# Designing a nanobody against a bacterial HIRAN domain-containing protein

Target sequence: MSHEIIPVSPELLALIGTEGINALGLPKREIFLLDIVVAGTSFCPIVQELYPTLLPDTVLRMVRQPPNEHDENAIAIYYEEHRIGYVPQELNLVISRLMDAGKEFYARVVQVKKIHEWVRISAKLFMIE

Starting nanobody (VHH): EVQLVESGGGLVQPGGSLRLSCAASGFDFKYYEMSWVRQAPGKGLEWVSYIDPLGSITNYADSVKGRFTISRDNSKNTLYLQMNSLRAEDTASYYCARTVGFPGPPSVWGQGTLVTVSS

Backbone model:
């Protein structure tokens, strides 16, 4: 299994081609982009309390953050008011650029597992266009 | 029931220092990101500084970098802002705020404490 291959939806590829979906004033829609494992959950202590409530399809917020020393493209992931982690750095370049251009994104939980001290949260990322 | 109460404001000369405190109650402080925001007379709100729940990530507005230091003591449910090298343009009401990210709108904020920098 290749660890460096990231499957992207055809809709994300179309967005890289710079076309607007709402050009005709049509209703906004949700566009699936890719699957992730939430990064940096160990830096978010609330996750040890929250993880049983993160059921499949739980909606998560995606919040663009100012650059830090490791990731100028940082995108934090929130449940309600709590940061629970980040979009993985290696996946966030295109998404961060689209967020900076005003596009809206969110995530949905797929699965949560606690593996010893690590809470592994997998999620699907969506754009609202 | 959720409360943020600021203190430590006052009159200070240019070049002086003040330390602001914010006492939090009614929520589990150690799990929340916190910010300081300020409002100068006749102006809008300006985000000043941010700190994450562990105190490991901080950020500052360019106008205060190098002069202000945000910190927190989770055992005392208290947020702090150390303000050094104060200038007249730092005159404002300073608010302690519970925020989501930065610079982001507060979800909860206090009544404010007035800082006046004047000769």
């Amino acid at each position: 299994m290749s660890h460096e291959i990231i499957p992207v939806s055809p809709e994300l590829l179309a967005l890289i081609g710079t076309e607007g979906i709402n050009a005709l004033g049509l209703p906004k829609r949700e566009i699936f982009l890719l699957d992730i494992v939430v990064a940096g959950t160990s830096f978010c202590p609330i996750v040890q309390e929250l993880y049983p409530t993160l059921l499949p399809d739980t909606v998560l917020r995606m919040v663009r953050q100012p650059p830090n020393e490791h990731d100028e493209n940082a995108i934090a992931i929130y449940y309600e008011e709590h940061r629970i982690g980040y979009v993985p750095q290696e996946l966030n370049l295109v998404i961060s650029r689209l967020m900076d251009a005003g596009k809206e994104f969110y995530a949905r939980v797929v699965q949560v597992k606690k593996i010893h001290e690590w809470v592994r949260i997998s999620a699907k990322l969506f754009m609202i266009e | 029931e959720v409360q943020l109460v600021e203190s430590g404001g006052g009159l200070v000369q240019p070049g002086g220092s003040l330390r602001l405190s914010c006492a939090a109650s009614g929520f589990d402080f150690k799990y929340y990101e916190m910010s300081w925001v300020r409002q100068a007379p006749g102006k809008g709100l300006e985000w000043v500084s941010y700190i994450d729940p562990l105190g490991s990530i901080t950020n500052y507005a360019d106008s205060v970098k190098g002069r202000f230091t945000i910190s927190r003591d989770n055992s005392k449910n208290t947020l702090y802002l150390q303000m050094n090298s104060l200038r007249a343009e730092d005159t404002a009401s300073y608010y302690c705020a519970r925020t989501v990210g930065f610079p982001g709108p507060p979800s909860v904020w206090g009544q404010g404490t007035l800082v006046t920098v004047s000769s």

The site on the target spans helical residues F43, P45, I46 and E49, strand residues R61, V63, Y78, H82, R83 and Y86, and loop residues Q65, P66 and E81. Numbering runs sequentially along each chain, rather than by an antibody scheme.

All structures and outcomes here are computed, and none has been measured. Each variant makes substitutions in the nanobody and is compared with the baseline, the best design so far.

## Y50→P + D52→S

Q: What do these two CDR2 substitutions do?

A: Predicted binding is greatly reduced, and no reliable pose emerges. Binder D52 forms a salt bridge with target R83 that neutral serine cannot reproduce. Y50 only grazes R83, but proline there may distort the backbone.

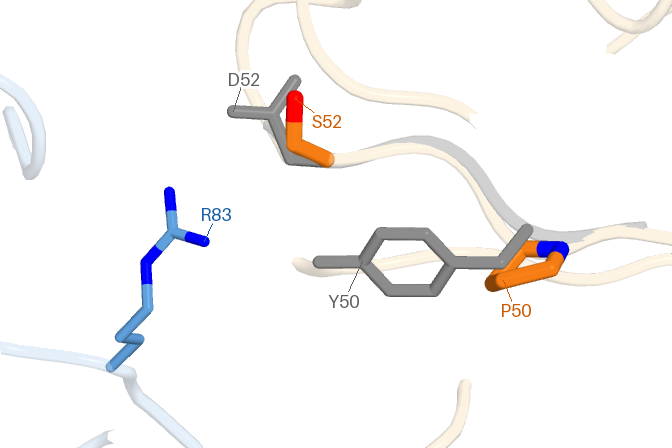
Y50→P + D52→S overlaid on the earlier pose near target R83, with old side chains gray, new ones orange and target residues blue. In every panel, a dashed line is a polar contact in that particular model; the text counts only contacts that most of the models share.

## L54→W + S107→M

Q: How does the nanobody fare with larger side chains in CDR2 and CDR3?

A: The modelled interaction gets much weaker, leaving the pose uncertain. Binder L54 rests against target P45, where tryptophan may be too bulky. Methionine also lacks the hydroxyl that lets S107 hydrogen-bond to target E81.

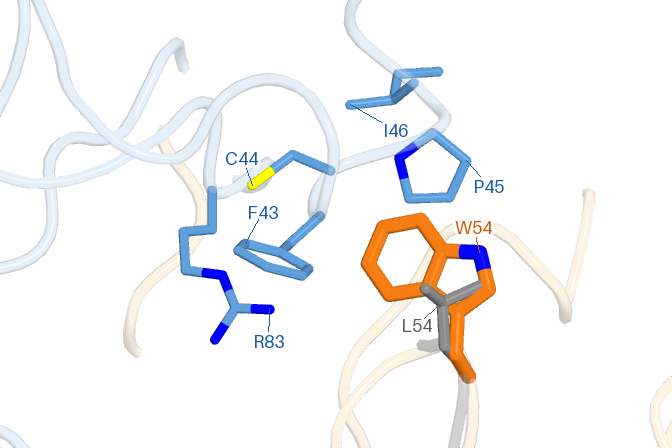
L54→W overlaid on the earlier pose, near target P45, I46 and R83.

## D52→Y + P53→F

Q: What happens with adjacent aromatic rings in CDR2?

A: The variant underperforms badly in silico and has no dependable pose. Tyrosine removes the charge that pairs with target R83, while phenylalanine adds bulk where proline only brushes that arginine. Either could be responsible.

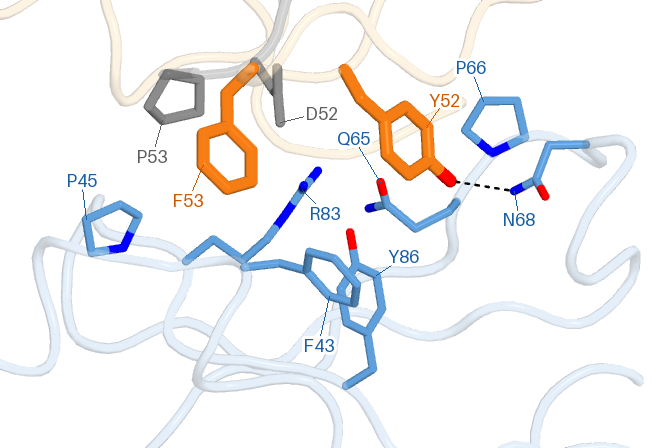
D52→Y + P53→F, with target residues including F43, R83 and Y86.

## Y31→L + R98→G

Q: What follows from smaller side chains in CDR1 and CDR3?

A: This pair is expected to hurt severely, and the pose is unresolved. Binder Y31 lies against target P45, I46 and E49, hydrogen-bonding to E49 and, through the backbone, to H82. Leucine offers neither ring nor hydroxyl, and glycine cannot replace R98's salt bridge to target E81.

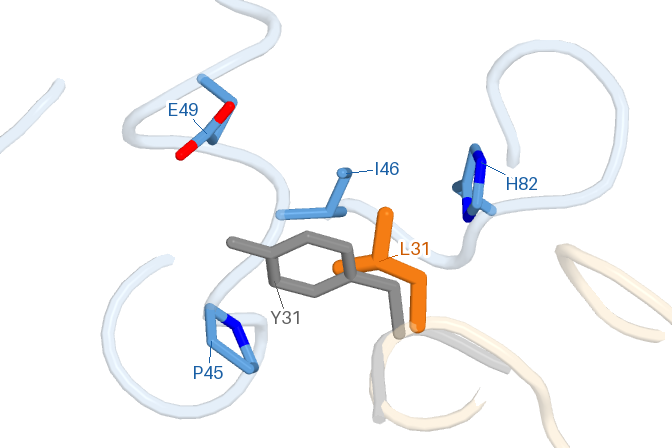
Y31→L overlaid on the earlier pose, near target P45, I46, E49 and H82.

## F102→Y + S107→G

Q: What if CDR3 gains one hydroxyl and loses another?

A: Predicted binding falls sharply, with no trustworthy pose. Binder F102 sits against target Q65 and P66, and tyrosine keeps its ring. Losing S107's hydrogen bond to target E81 is a plausible cause, though the added hydroxyl may also interfere.

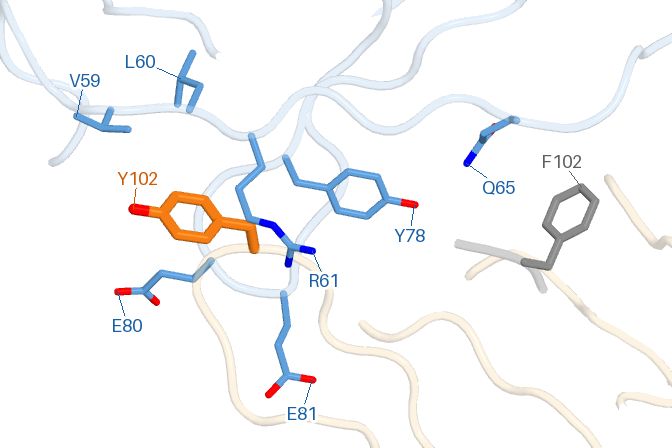
F102→Y overlaid on the earlier pose, near target R61, Q65 and Y78.

## Y31→E + N59→F

Q: How do an acid in CDR1 and an aromatic in CDR2 perform?

A: The modelled interaction gets weaker, and the pose is uncertain. Glutamate replaces the ring covering target P45 and I46, and its charge could repel target E49. Binder N59 has no lasting contact, so the contacts say little about its replacement.

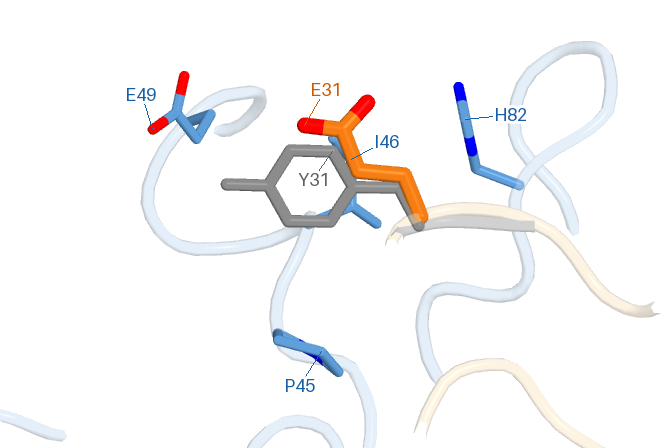
Y31→E overlaid on the earlier pose, near target P45, I46 and E49.

## Y31→A + P53→Q

Q: What comes of alanine in CDR1 and glutamine in CDR2?

A: Predicted binding is heavily reduced, without a convincing pose. Alanine is probably too small to cover target P45, I46 and E49. Binder P53 scarcely meets target R83, although replacing it could alter the loop's shape.

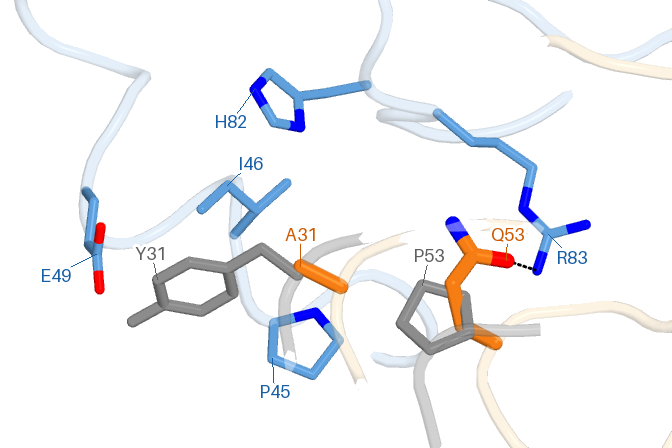
Y31→A + P53→Q, with target P45, I46, E49, H82 and R83.

## E33→L + I57→V

Q: What is the effect of these aliphatic substitutions in CDR1 and CDR2?

A: They are expected to hurt considerably, and no clear pose forms. Binder E33 both leans on target Y78 and hydrogen-bonds to it, a bond leucine's side chain cannot make. I57 only skims target R83 and Y86, making its trimming the less likely cause.

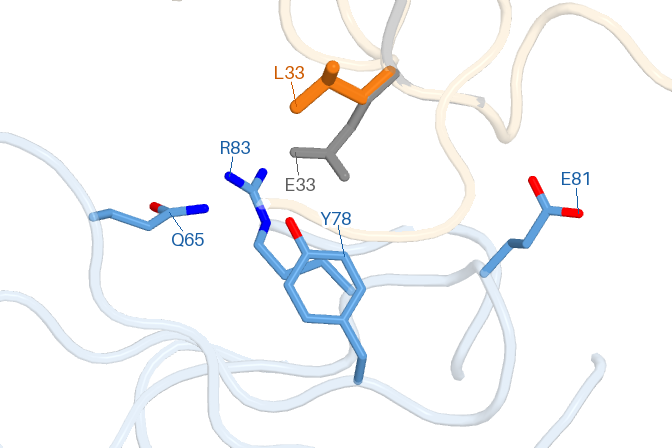
E33→L overlaid on the earlier pose, near target Y78, E81 and R83.

## Y31→W + P105→E

Q: How do tryptophan in CDR1 and glutamate in CDR3 fare?

A: Predicted binding is improved, and this variant becomes the baseline. Binder W31 keeps the packing on target P45, I46 and E49 and the backbone bond to H82, but loses the hydrogen bond to E49. Where P105 had no stable contact, E105 forms a salt bridge with target R61.

The pose also shifts, and binder E33 gains a salt bridge to target R83. The new charge pairs and broader ring may all contribute.

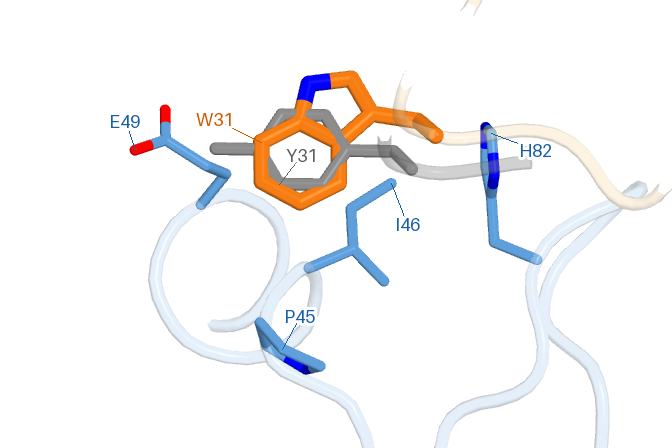
Y31→W, with target P45, I46, E49 and H82.

## I57→M + F102→W

Q: What do methionine in CDR2 and a larger ring in CDR3 bring?

A: The variant outperforms the baseline in silico, so both substitutions are carried forward. Binder M57 lightly touches target R83 and Y86, where I57 now grazes only R83. W102 rests on target P66, as F102 does. A wider ring may cover that proline better, but the contacts change too little to settle the cause.

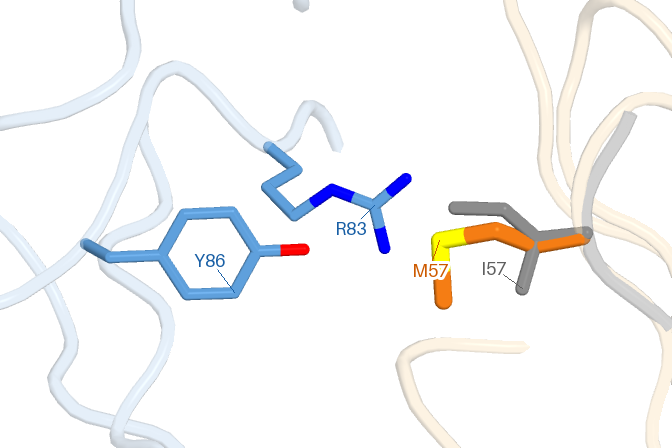
I57→M near target R83 and Y86, with the old binder overlaid on the new pose.

## Y50→R + G101→E

Q: What happens when CDR2 gains a positive charge and CDR3 a negative one?

A: The modelled interaction gets far weaker, with no reliable pose. Arginine at binder position 50 could repel nearby target R83. G101, which bonds through its backbone to target Y78 in the starting design and now just brushes it, may lack room for a side chain.

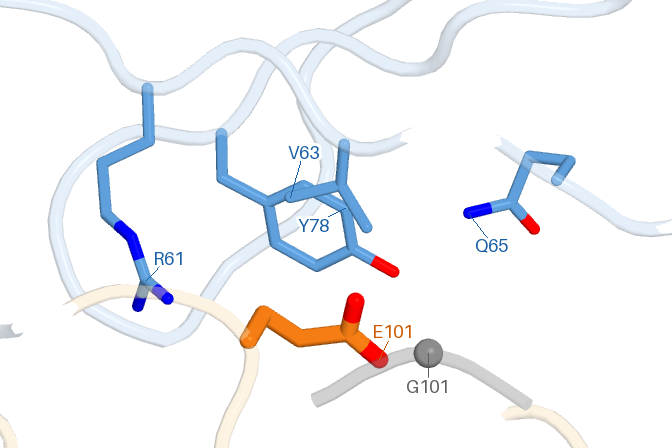
G101→E overlaid on the earlier pose, near target R61, V63, Q65 and Y78.

## Y50→F + R98→L

Q: How do these more hydrophobic choices in CDR2 and CDR3 compare?

A: Predicted binding drops steeply, and the pose is unresolved. Phenylalanine only removes a hydroxyl from a residue at the fringe of target R83. Leucine removes R98's salt bridge to target E81, the likelier cost, as with the earlier glycine.

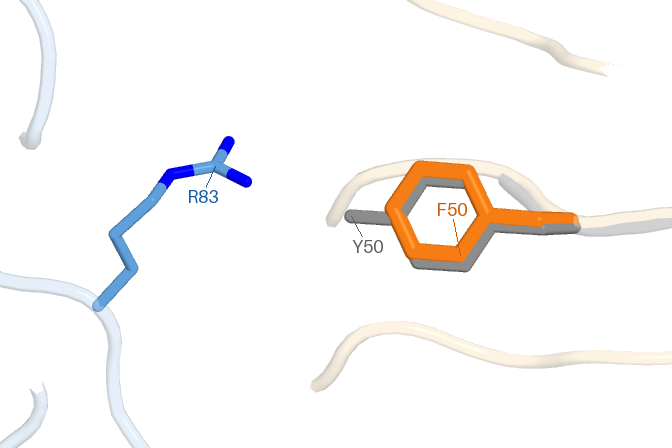
Y50→F overlaid on the earlier pose, near target R83.

## Y50→T + D52→S

Q: What do two small polar residues in CDR2 do?

A: The variant underperforms by a wide margin in silico and lacks a dependable pose. Binder D52's salt bridge to target R83 is again forfeited. This time there is no new proline, which points toward the lost charge, although Y50 also changes in both cases.

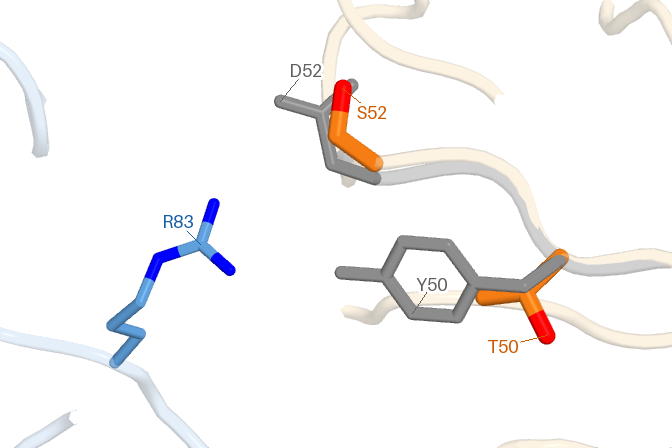
Y50→T + D52→S overlaid on the earlier pose, near target R83.

## W31→Y + W102→F

Q: What if the original aromatics return to CDR1 and CDR3?

A: Predicted binding is reduced. Binder Y31 keeps the contacts with target P45, I46 and H82 and adds packing on E49, which W31 lacks in this baseline. F102 still meets target P66. The contacts do not explain the decline, but at least one tryptophan appears to matter.

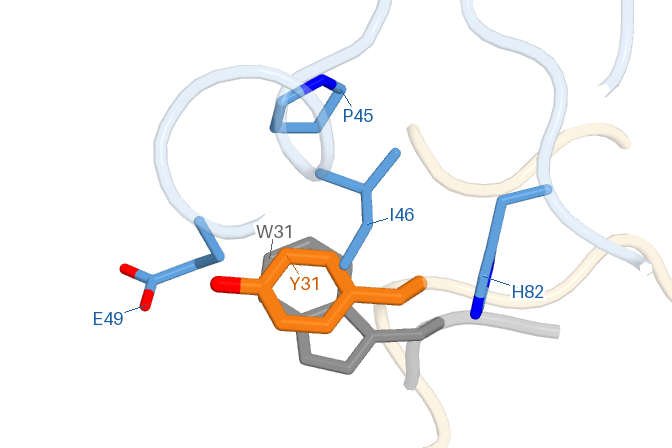
W31→Y, with target P45, I46, E49 and H82.

## P53→D + P106→A

Q: What results from replacing a proline in both CDR2 and CDR3?

A: The pair is expected to help, and it joins the baseline. Binder P53 has no persistent contact at this stage, whereas D53 grazes target R83. Position 106 makes no steady contact before or after. An acid near the arginine may be favorable, but no new salt bridge appears, and altered loop flexibility could also contribute.

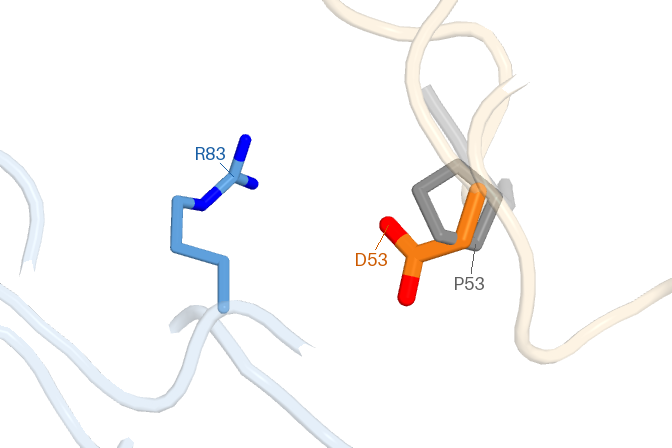
P53→D, with target R83.

## W102→S + S107→A

Q: How does CDR3 respond to two smaller side chains?

A: The modelled interaction gets much weaker, and no credible pose remains. Serine gives up the ring lying on target P66, while alanine cannot keep binder S107's hydrogen bond to target E81. Both losses could matter.

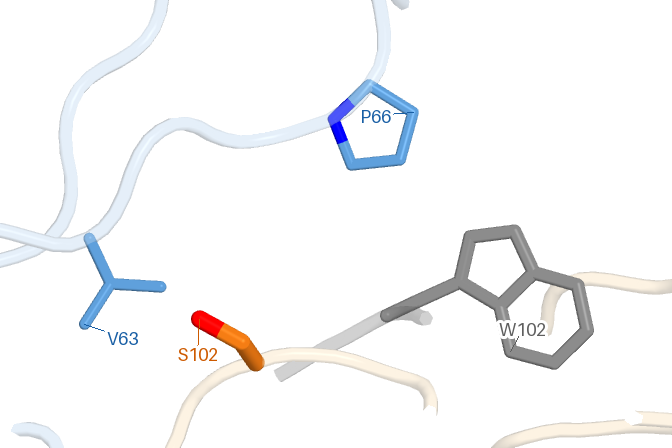
W102→S overlaid on the earlier pose, near target V63 and P66.

## The resulting design

The best design carries Y31→W + P53→D + I57→M + F102→W + P105→E + P106→A. Its predicted binding is far better than the starting nanobody's, and its interface is modelled with moderate confidence.

Final sequence: EVQLVESGGGLVQPGGSLRLSCAASGFDFKWYEMSWVRQAPGKGLEWVSYIDDLGSMTNYADSVKGRFTISRDNSKNTLYLQMNSLRAEDTASYYCARTVGWPGEASVWGQGTLVTVSS

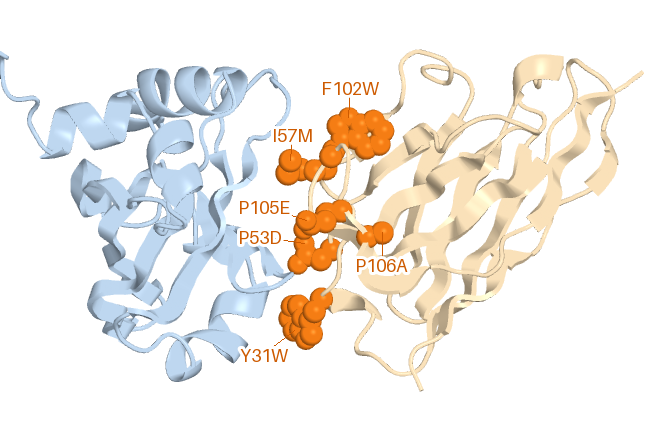
The whole final complex, with the target pale blue, the binder pale orange and side chains that differ from the start as orange spheres.

## What this target wants from a binder

The predictions favor large aromatics at binder position 31, against target P45 and I46, and at 102, against target P66; tryptophan at both does best. Further packing comes from binder L54 on target P45, Y32 on target E81 and H82, and V100 on target Y78 and E81.

They also favor matched charges: binder E33 and D52 facing target R83, E105 facing target R61, and R98 facing target E81. Binder S107 adds a hydrogen bond to target E81, and E33 one to target Y78.

Avoid neutralizing binder positions 33, 52 or 98, removing the hydroxyl at 107, or dropping the rings at 31 and 102. Every variant that replaces binder Y50, L54 or G101 also underperforms in silico, so keeping them is the cautious choice. Because the substitutions come in pairs, these preferences for individual positions remain inferences.